# Fitting a helical minibinder to ribosomal protein bS6c

The site on small ribosomal subunit protein bS6c from Pavlovaceae posed a problem of mixed chemistry. Aromatic and aliphatic side chains, spread over helix and strand, lay among lysines and polar amides. A binder had to cover the greasy surface while accommodating the charges beside it.

Target sequence: MEKSVYRKYKTFVFFQPNLEKNAVLEILTKYYKTLSNKGSKFCFQNLGTKLFSYPIKGFSSGTYVQMTYIGNGELVKEISKQLSITESVIRHITIKKEDS

Starting minibinder, 83 residues: SYEKLYKLILDVLKSKNPEEKQERTFKLLDEVKKRVGKDKEKYDKILEAIVYYLWLGGGEDASDEEKEKIAKKIVKIIKKILQ

All structures and effects described here were computed, and none was confirmed by experiment. Each mutant was built from, and compared with, the best design so far, called the parent. Every change refers to the binder, whose helices 2 and 3 faced the target.

## The target's strands and their surroundings

The first mutant combined p.Thr25Asn and p.Trp55Phe. Thr25, in helix 2, had rested on target Cys43, and Trp55, in helix 3, on target Phe44 and Gln45. Under these changes, the predicted interface became neither stronger nor weaker, and the parent was kept. Asn25 added a hydrogen bond to the backbone of target Phe42, while Phe55 lay against target Cys43 and Phe44. The smaller ring apparently still covered this patch.

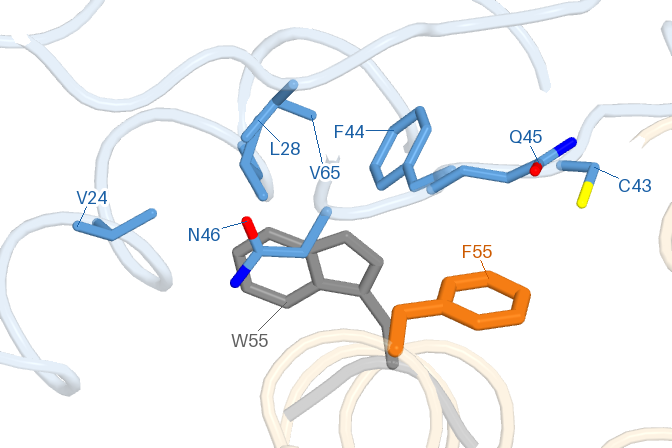
Close-up of p.Trp55Phe near target Cys43, Phe44 and Gln45, with the old side chain gray, the new one orange and target residues blue. In every panel, a dashed line is a polar contact in that particular model; the text counts only contacts that most of the models share.

The pair p.Thr25Arg and p.Gly57Asn altered the same contact with target Cys43 and a loop glycine that grazed target Lys21. So edited, the binder was predicted to bind far less strongly, and the mutant was dropped. No reliable complex emerged. Arginine may have been too long and charged for a place that accepted threonine and asparagine, although the loop change could have contributed.

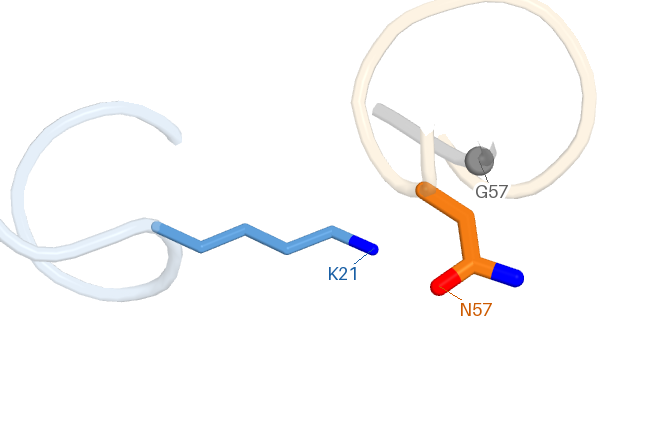
Close-up of p.Gly57Asn near target Lys21, with the mutant laid onto the parent's pose.

Next came p.Gln22Glu with p.Trp55Glu. Gln22, in helix 2, had hydrogen-bonded to target Lys8 and touched Thr68, while Trp55 covered target Phe44 and Gln45. Swapped into the parent, these changes impaired predicted binding and were discarded. Glu22 formed salt bridges with target Lys8 and Lys10, and Glu55 hydrogen-bonded to the backbone of target Phe44. The cost of putting a carboxylate against a nonpolar patch probably outweighed these gains.

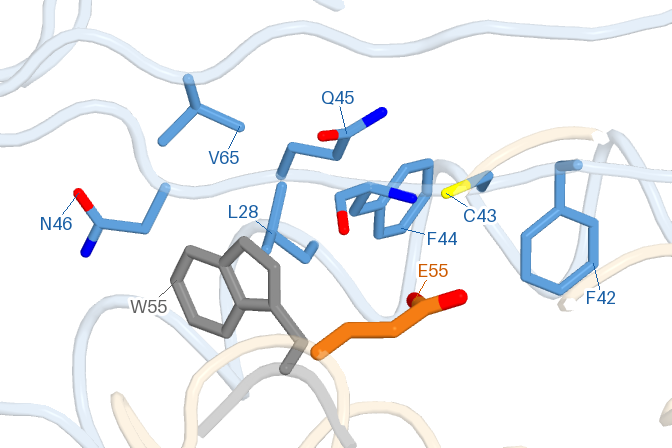
Close-up of p.Trp55Glu near target Phe42, Cys43, Phe44 and Gln45.

Another mutant carried p.Glu23His and p.Phe26Lys, both in helix 2. Glu23 had made no lasting contact, whereas Phe26 nestled against target Lys41, Phe42 and Ile70. With these introduced, predicted affinity fell sharply, and the parent stood. The model could not place the binder with confidence. Losing the ring and bringing a positive charge toward target Lys41 seemed the likelier cause.

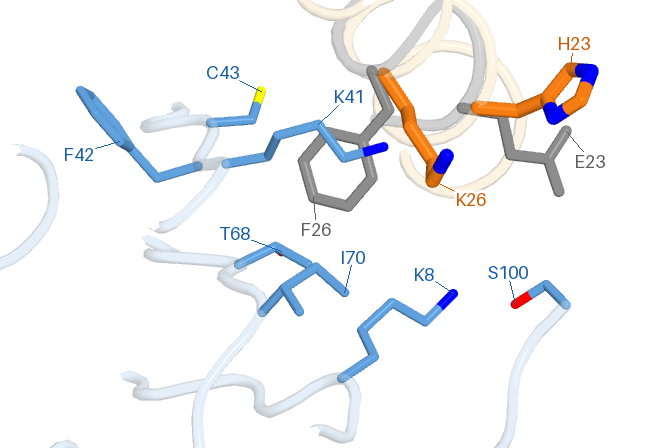
Close-up of p.Phe26Lys and p.Glu23His near target Lys41, Phe42 and Ile70, with the mutant laid onto the parent's pose.

The same ring was replaced in p.Phe26Arg, alongside p.Lys40Arg in helix 3, where the lysine had hydrogen-bonded to target Asn37. The modelled interface became much weaker, and neither change was kept. Again there was no dependable binding geometry. Since position 40 retained its charge, suspicion fell on the loss of Phe26.

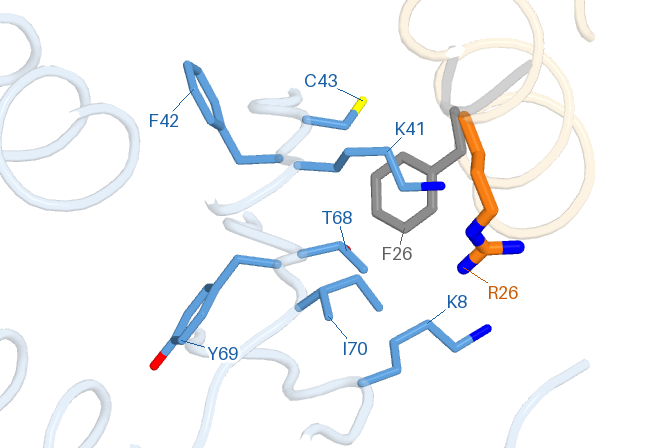
Close-up of p.Phe26Arg near target Lys41, Phe42 and Ile70, with the mutant laid onto the parent's pose.

## The edges of the site

The changes p.Pro18Arg and p.Tyr43Arg lay at opposite edges. Pro18, in helix 2, had shared a backbone hydrogen bond with target Gln45, and Tyr43, in helix 3, only brushed target Ser36 and Ser40. This mutant was predicted to bind more strongly and became the parent. Arg18 kept the backbone bond, lay along target Gln45 and Leu47, and hydrogen-bonded to Gln66. Arg43 touched target Ser36 and bonded to Asn37, which binder Lys40 released. Long hydrogen-bond donors plausibly suited these polar edges, though their separate contributions were unknown.

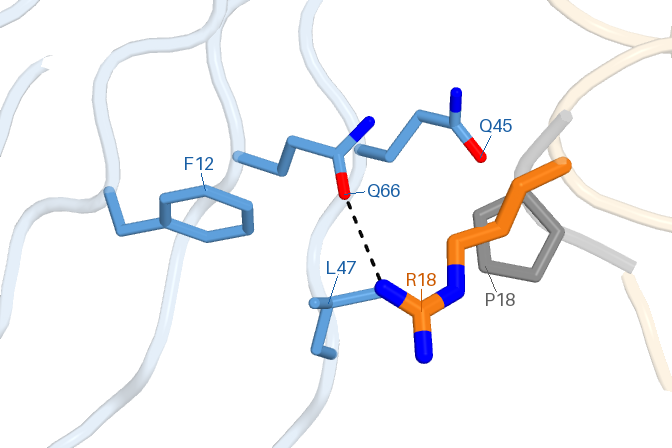
Close-up of p.Pro18Arg near target Gln45, Leu47 and Gln66.

In the mutant with p.Lys21Met and p.Leu47Val, the helix 2 lysine had leaned on target Gln45, and the helix 3 leucine on target Tyr32 and Phe42. Together the changes impaired predicted binding and were set aside. Met21 added contact with target Cys43, but Val47 no longer reached Tyr32. The binder shifted, taking its Glu48 and Val51 off target Leu25. Valine may have been too short to span the two aromatic rings.

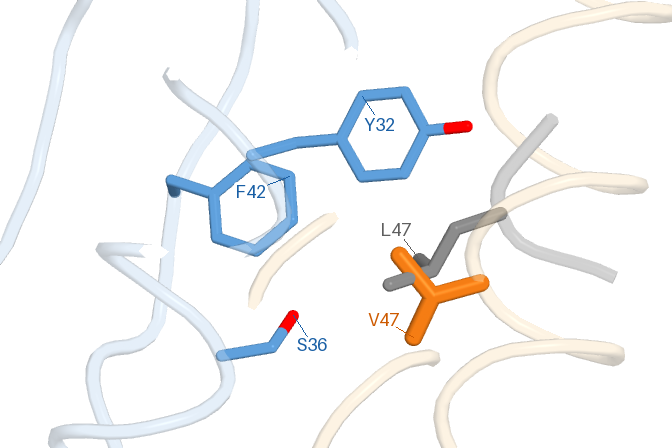
Close-up of p.Leu47Val near target Tyr32, Ser36 and Phe42.

## The target's helical face and its neighbours

Helix 3 then received p.Arg43Ser, p.Val51Tyr and p.Tyr52Gln. Arg43 had engaged target Ser36 and Asn37, Val51 target Leu25 and Tyr32, and Tyr52 target Lys21 and Leu25. Computed affinity fell steeply, so the parent remained. No trustworthy complex was available to apportion blame, but lost reach at 43 and lost aromatic surface at 52 were both plausible causes.

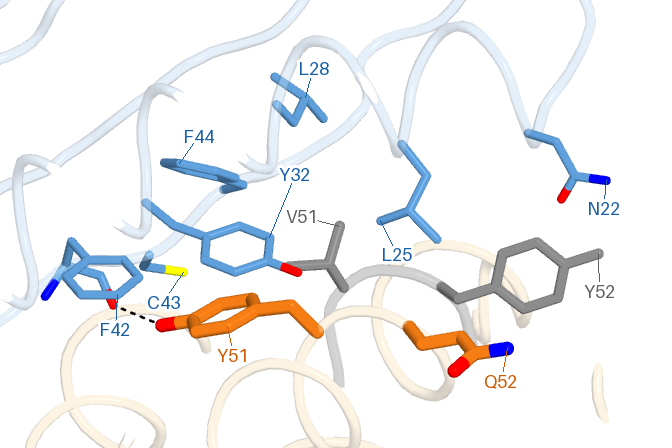
Close-up of p.Val51Tyr and p.Tyr52Gln near target Leu25, Leu28, Tyr32 and Phe42.

The pair p.Tyr52Ser and p.Leu56Glu replaced helix 3 residues that both lay over target Lys21 and Leu25, with Leu56 also reaching target Val24. Under these changes, the predicted interface became far weaker, and they were rejected. The binder found no convincing position. A small hydroxyl and a carboxylate were probably poor cover for this largely aliphatic surface, despite the nearby lysine.

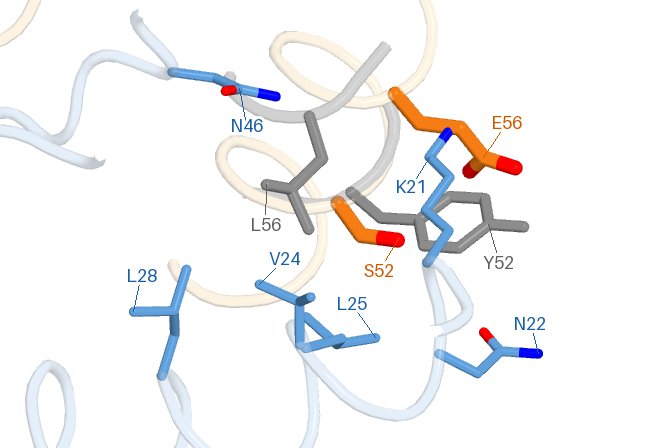
Close-up of p.Leu56Glu and p.Tyr52Ser near target Lys21, Val24 and Leu25, with the mutant laid onto the parent's pose.

A further mutant joined p.Phe26Tyr, p.Asp30Asn and p.Arg43Thr. Phe26 had met target Lys41, Phe42 and Ile70, Asp30 in helix 2 had formed a salt bridge with that lysine, and Arg43 had reached target Ser36 and Asn37. The mutant was expected to bind much less strongly and was abandoned. It docked differently, with none of the new residues in steady contact. The added hydroxyl, the lost salt bridge or the shortened side chain could each have been responsible.

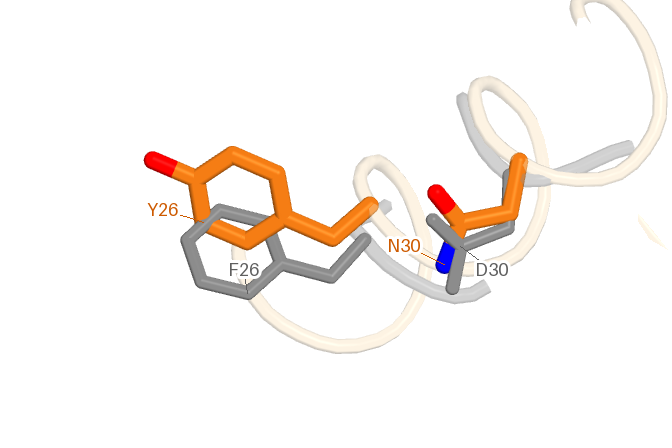
Close-up of p.Phe26Tyr and p.Asp30Asn, with the parent laid onto the mutant's pose and no target residue within drawing range.

With p.Lys40Gln and p.Arg43Ala, the changes fell on a lysine that now only skimmed target Asn37 and the arginine bonded to it. In the parent, they severely impaired predicted binding and were not retained. The placement of the binder became uncertain. Alanine could not replace the arginine's hydrogen bond, which suggested that reach and polarity mattered here, although the mutant had also shed a charge at 40.

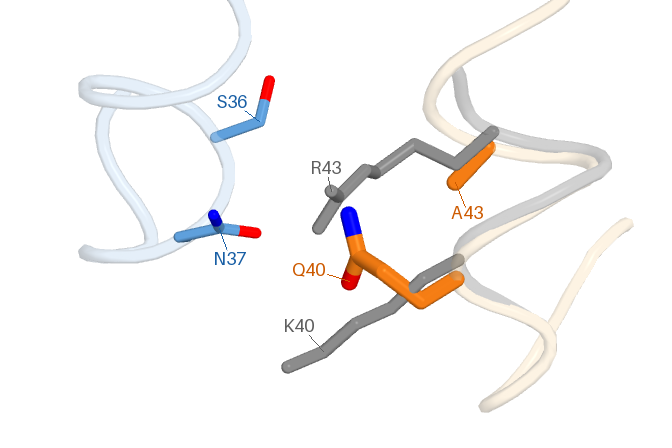
Close-up of p.Arg43Ala and p.Lys40Gln near target Ser36 and Asn37, with the mutant laid onto the parent's pose.

The combination p.Val51Phe and p.Gly57Lys enlarged the valine against target Leu25 and Tyr32 and the loop glycine beside target Lys21. Predicted affinity held steady, and the parent continued. Phe51 met target Tyr32, Phe42 and Phe44, while Lys57 found no stable partner. Binder Trp55 gained contacts, but binder Asp44, Leu47 and Glu48 lost some. The larger ring seemed to redistribute packing without improving it.

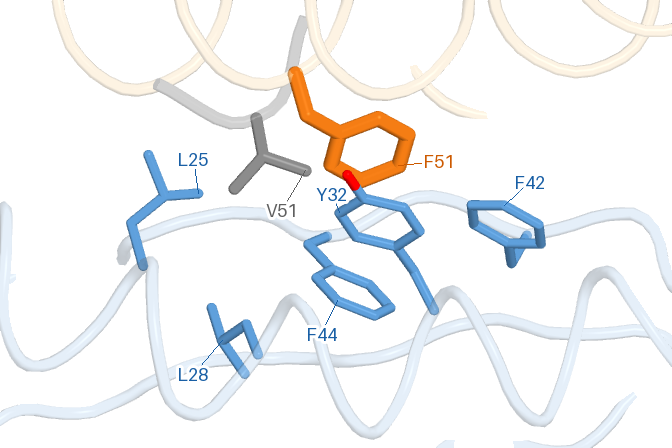
Close-up of p.Val51Phe near target Leu25, Tyr32, Phe42 and Phe44.

## Around target residues 41 to 45

The changes p.Gln22Glu and p.Trp55Phe were then paired. Gln22 had contacted target Lys8 and Thr68, and in this parent Trp55 lay on target Phe42, Cys43 and Phe44. The modelled interface became stronger, and both changes were carried forward. Glu22 formed salt bridges with target Lys8 and Lys10 and hydrogen bonds with Gln66 and Thr68. Phe55 preserved the ring contacts, and binder Val51 reached target Phe44. Read with the earlier mutants, this suggested that an acid at 22 paid off when 55 stayed aromatic, though neither change was tested alone.

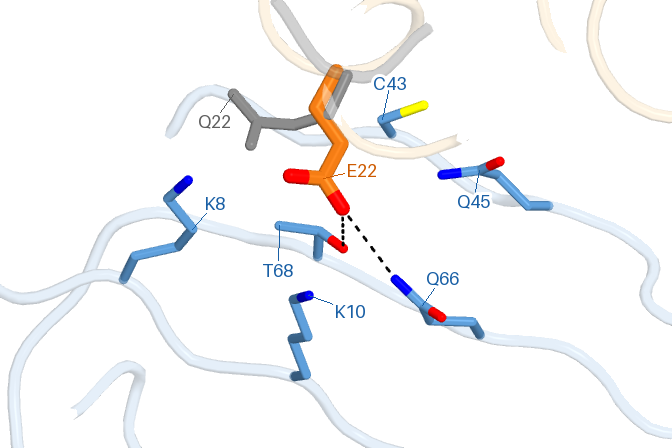
Close-up of p.Gln22Glu near target Lys8, Lys10, Gln66 and Thr68.

In p.Leu29Gln and p.Leu47Gln, amides replaced a helix 2 leucine against target Lys41 and Phe42 and a helix 3 leucine against target Tyr32 and Phe42. The mutant was predicted to bind about as strongly and was not adopted. Both glutamines kept those contacts. Gln29 added a hydrogen bond to the backbone of target Phe42, while binder Arg43 lost one to target Ser36. Adequate length perhaps mattered more here than strict hydrophobicity.

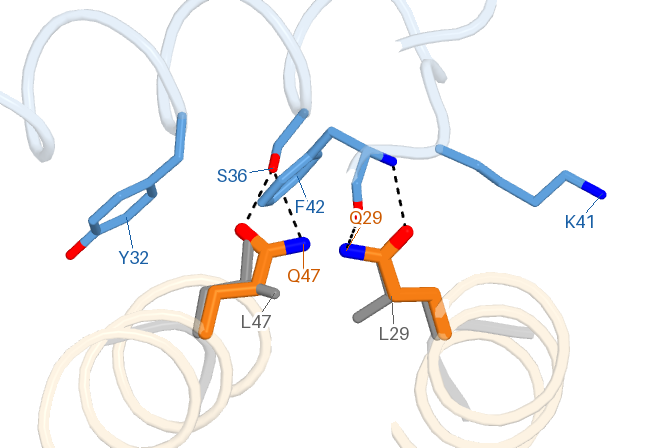
Close-up of p.Leu47Gln and p.Leu29Gln near target Tyr32, Lys41 and Phe42.

The next mutant carried p.Asn17Ser, p.Lys21Met and p.Asp44Leu. Asn17, in a loop, had no regular partner, binder Lys21 touched target Gln45, and Asp44 in helix 3 touched target Lys33. These changes boosted predicted binding, giving a new parent. Ser17 remained free, Met21 extended to target Cys43, and Leu44 stayed against target Lys33. Nonpolar packing may have improved, but the contacts explained the gain only partly: binder Glu22 left target Cys43, and Arg43 lost its bond to target Asn37.

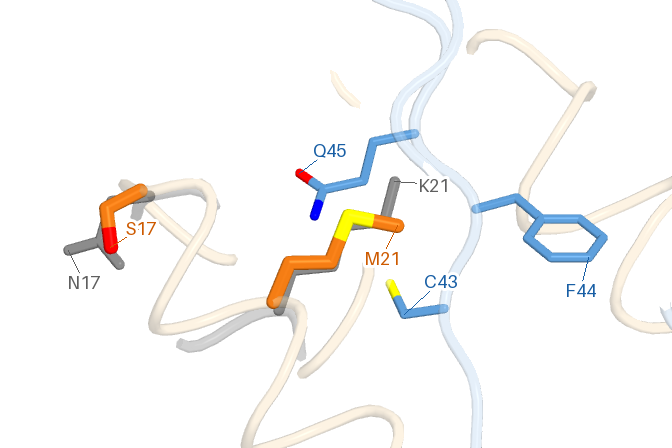
Close-up of p.Lys21Met and p.Asn17Ser near target Cys43, Phe44 and Gln45.

## The patch around target Leu25

The changes p.Gly37Arg, p.Glu48Lys and p.Leu56Ile came together. Gly37, in a loop, had no steady contact, Glu48 in helix 3 touched target Leu25, and Leu56 spanned target Lys21, Val24, Leu25 and Leu28. With these introduced, predicted affinity dropped greatly, and the parent was retained. Arg37 stayed unengaged and Lys48 added contact with target Tyr32, but Ile56 reached only target Lys21. Binder Phe55 spread toward target Val24 and Leu28. Isoleucine's branching may have fitted poorly, and added positive charge may have been unwelcome on a lysine-rich target.

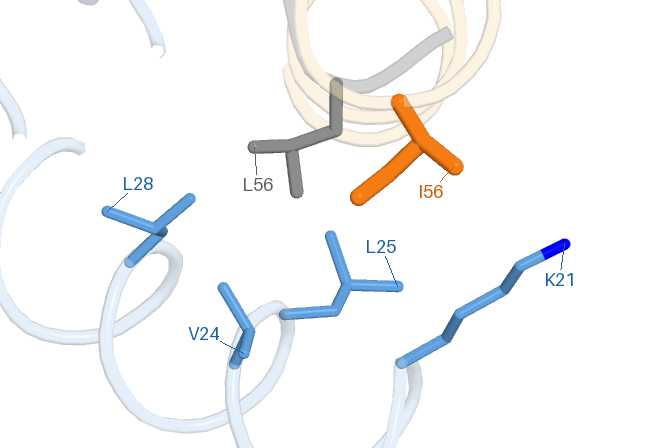
Close-up of p.Leu56Ile near target Lys21, Val24, Leu25 and Leu28.

Another set comprised p.Leu47Ile, p.Glu48Gln and p.Leu56Phe. Leu47 had bridged target Tyr32 and Phe42, Glu48 had touched target Leu25, and Leu56 had covered the same aliphatic patch. The predicted interface became weaker, and the changes were left behind. Ile47 kept its partners, Gln48 moved to target Tyr32, and Phe56 touched only target Lys21 and Val24. Binder Val51 lost target Leu25 and Phe44. Shape at 56 thus seemed to matter beyond hydrophobicity, although position 48 had changed in both of these mutants.

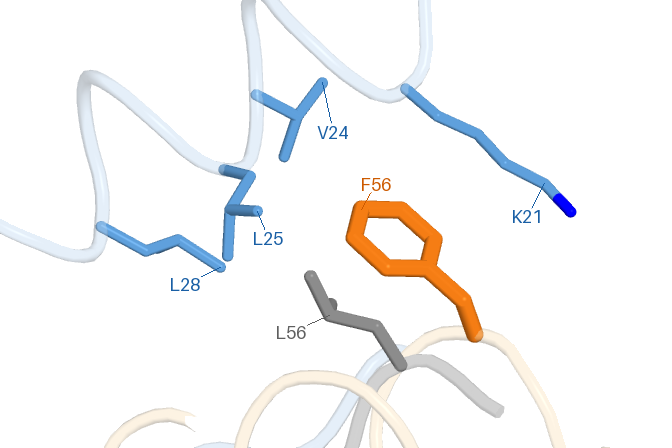
Close-up of p.Leu56Phe near target Lys21, Val24, Leu25 and Leu28.

## The whole interface

The best design carried p.Asn17Ser, p.Pro18Arg, p.Lys21Met, p.Gln22Glu, p.Tyr43Arg, p.Asp44Leu and p.Trp55Phe. It was predicted to bind far more strongly than the starting design, through a confidently modelled interface.

Final sequence: SYEKLYKLILDVLKSKSREEMEERTFKLLDEVKKRVGKDKEKRLKILEAIVYYLFLGGGEDASDEEKEKIAKKIVKIIKKILQ

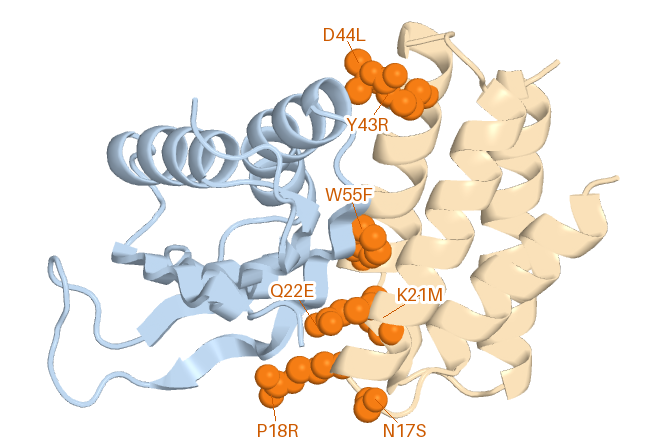
The final complex, with the target pale blue, the binder pale orange and side chains that differ from the start shown as orange spheres.

The predictions favored a nonpolar core on the binder: Phe26 against target Lys41, Phe42 and Ile70, an aromatic ring at 55 over target Phe42 to Phe44, and Tyr52 and Leu56 over the helix bearing target Leu25. Binder positions 29 and 47 accepted leucine or glutamine, and 51 accepted valine or phenylalanine.

Around that core, they favored acids at binder 22 and 30 facing target Lys8, Lys10 and Lys41, and arginines at 18 and 43 reaching the polar edges. Met21 and Leu44 belonged to the favored combination as well.

Because changes always came in groups, the warnings remained inferences. The predictions disfavored binders with a positive charge at 25 or 26, an acid at 55, a short side chain at 43 or 47, or a replacement for Tyr52 or Leu56.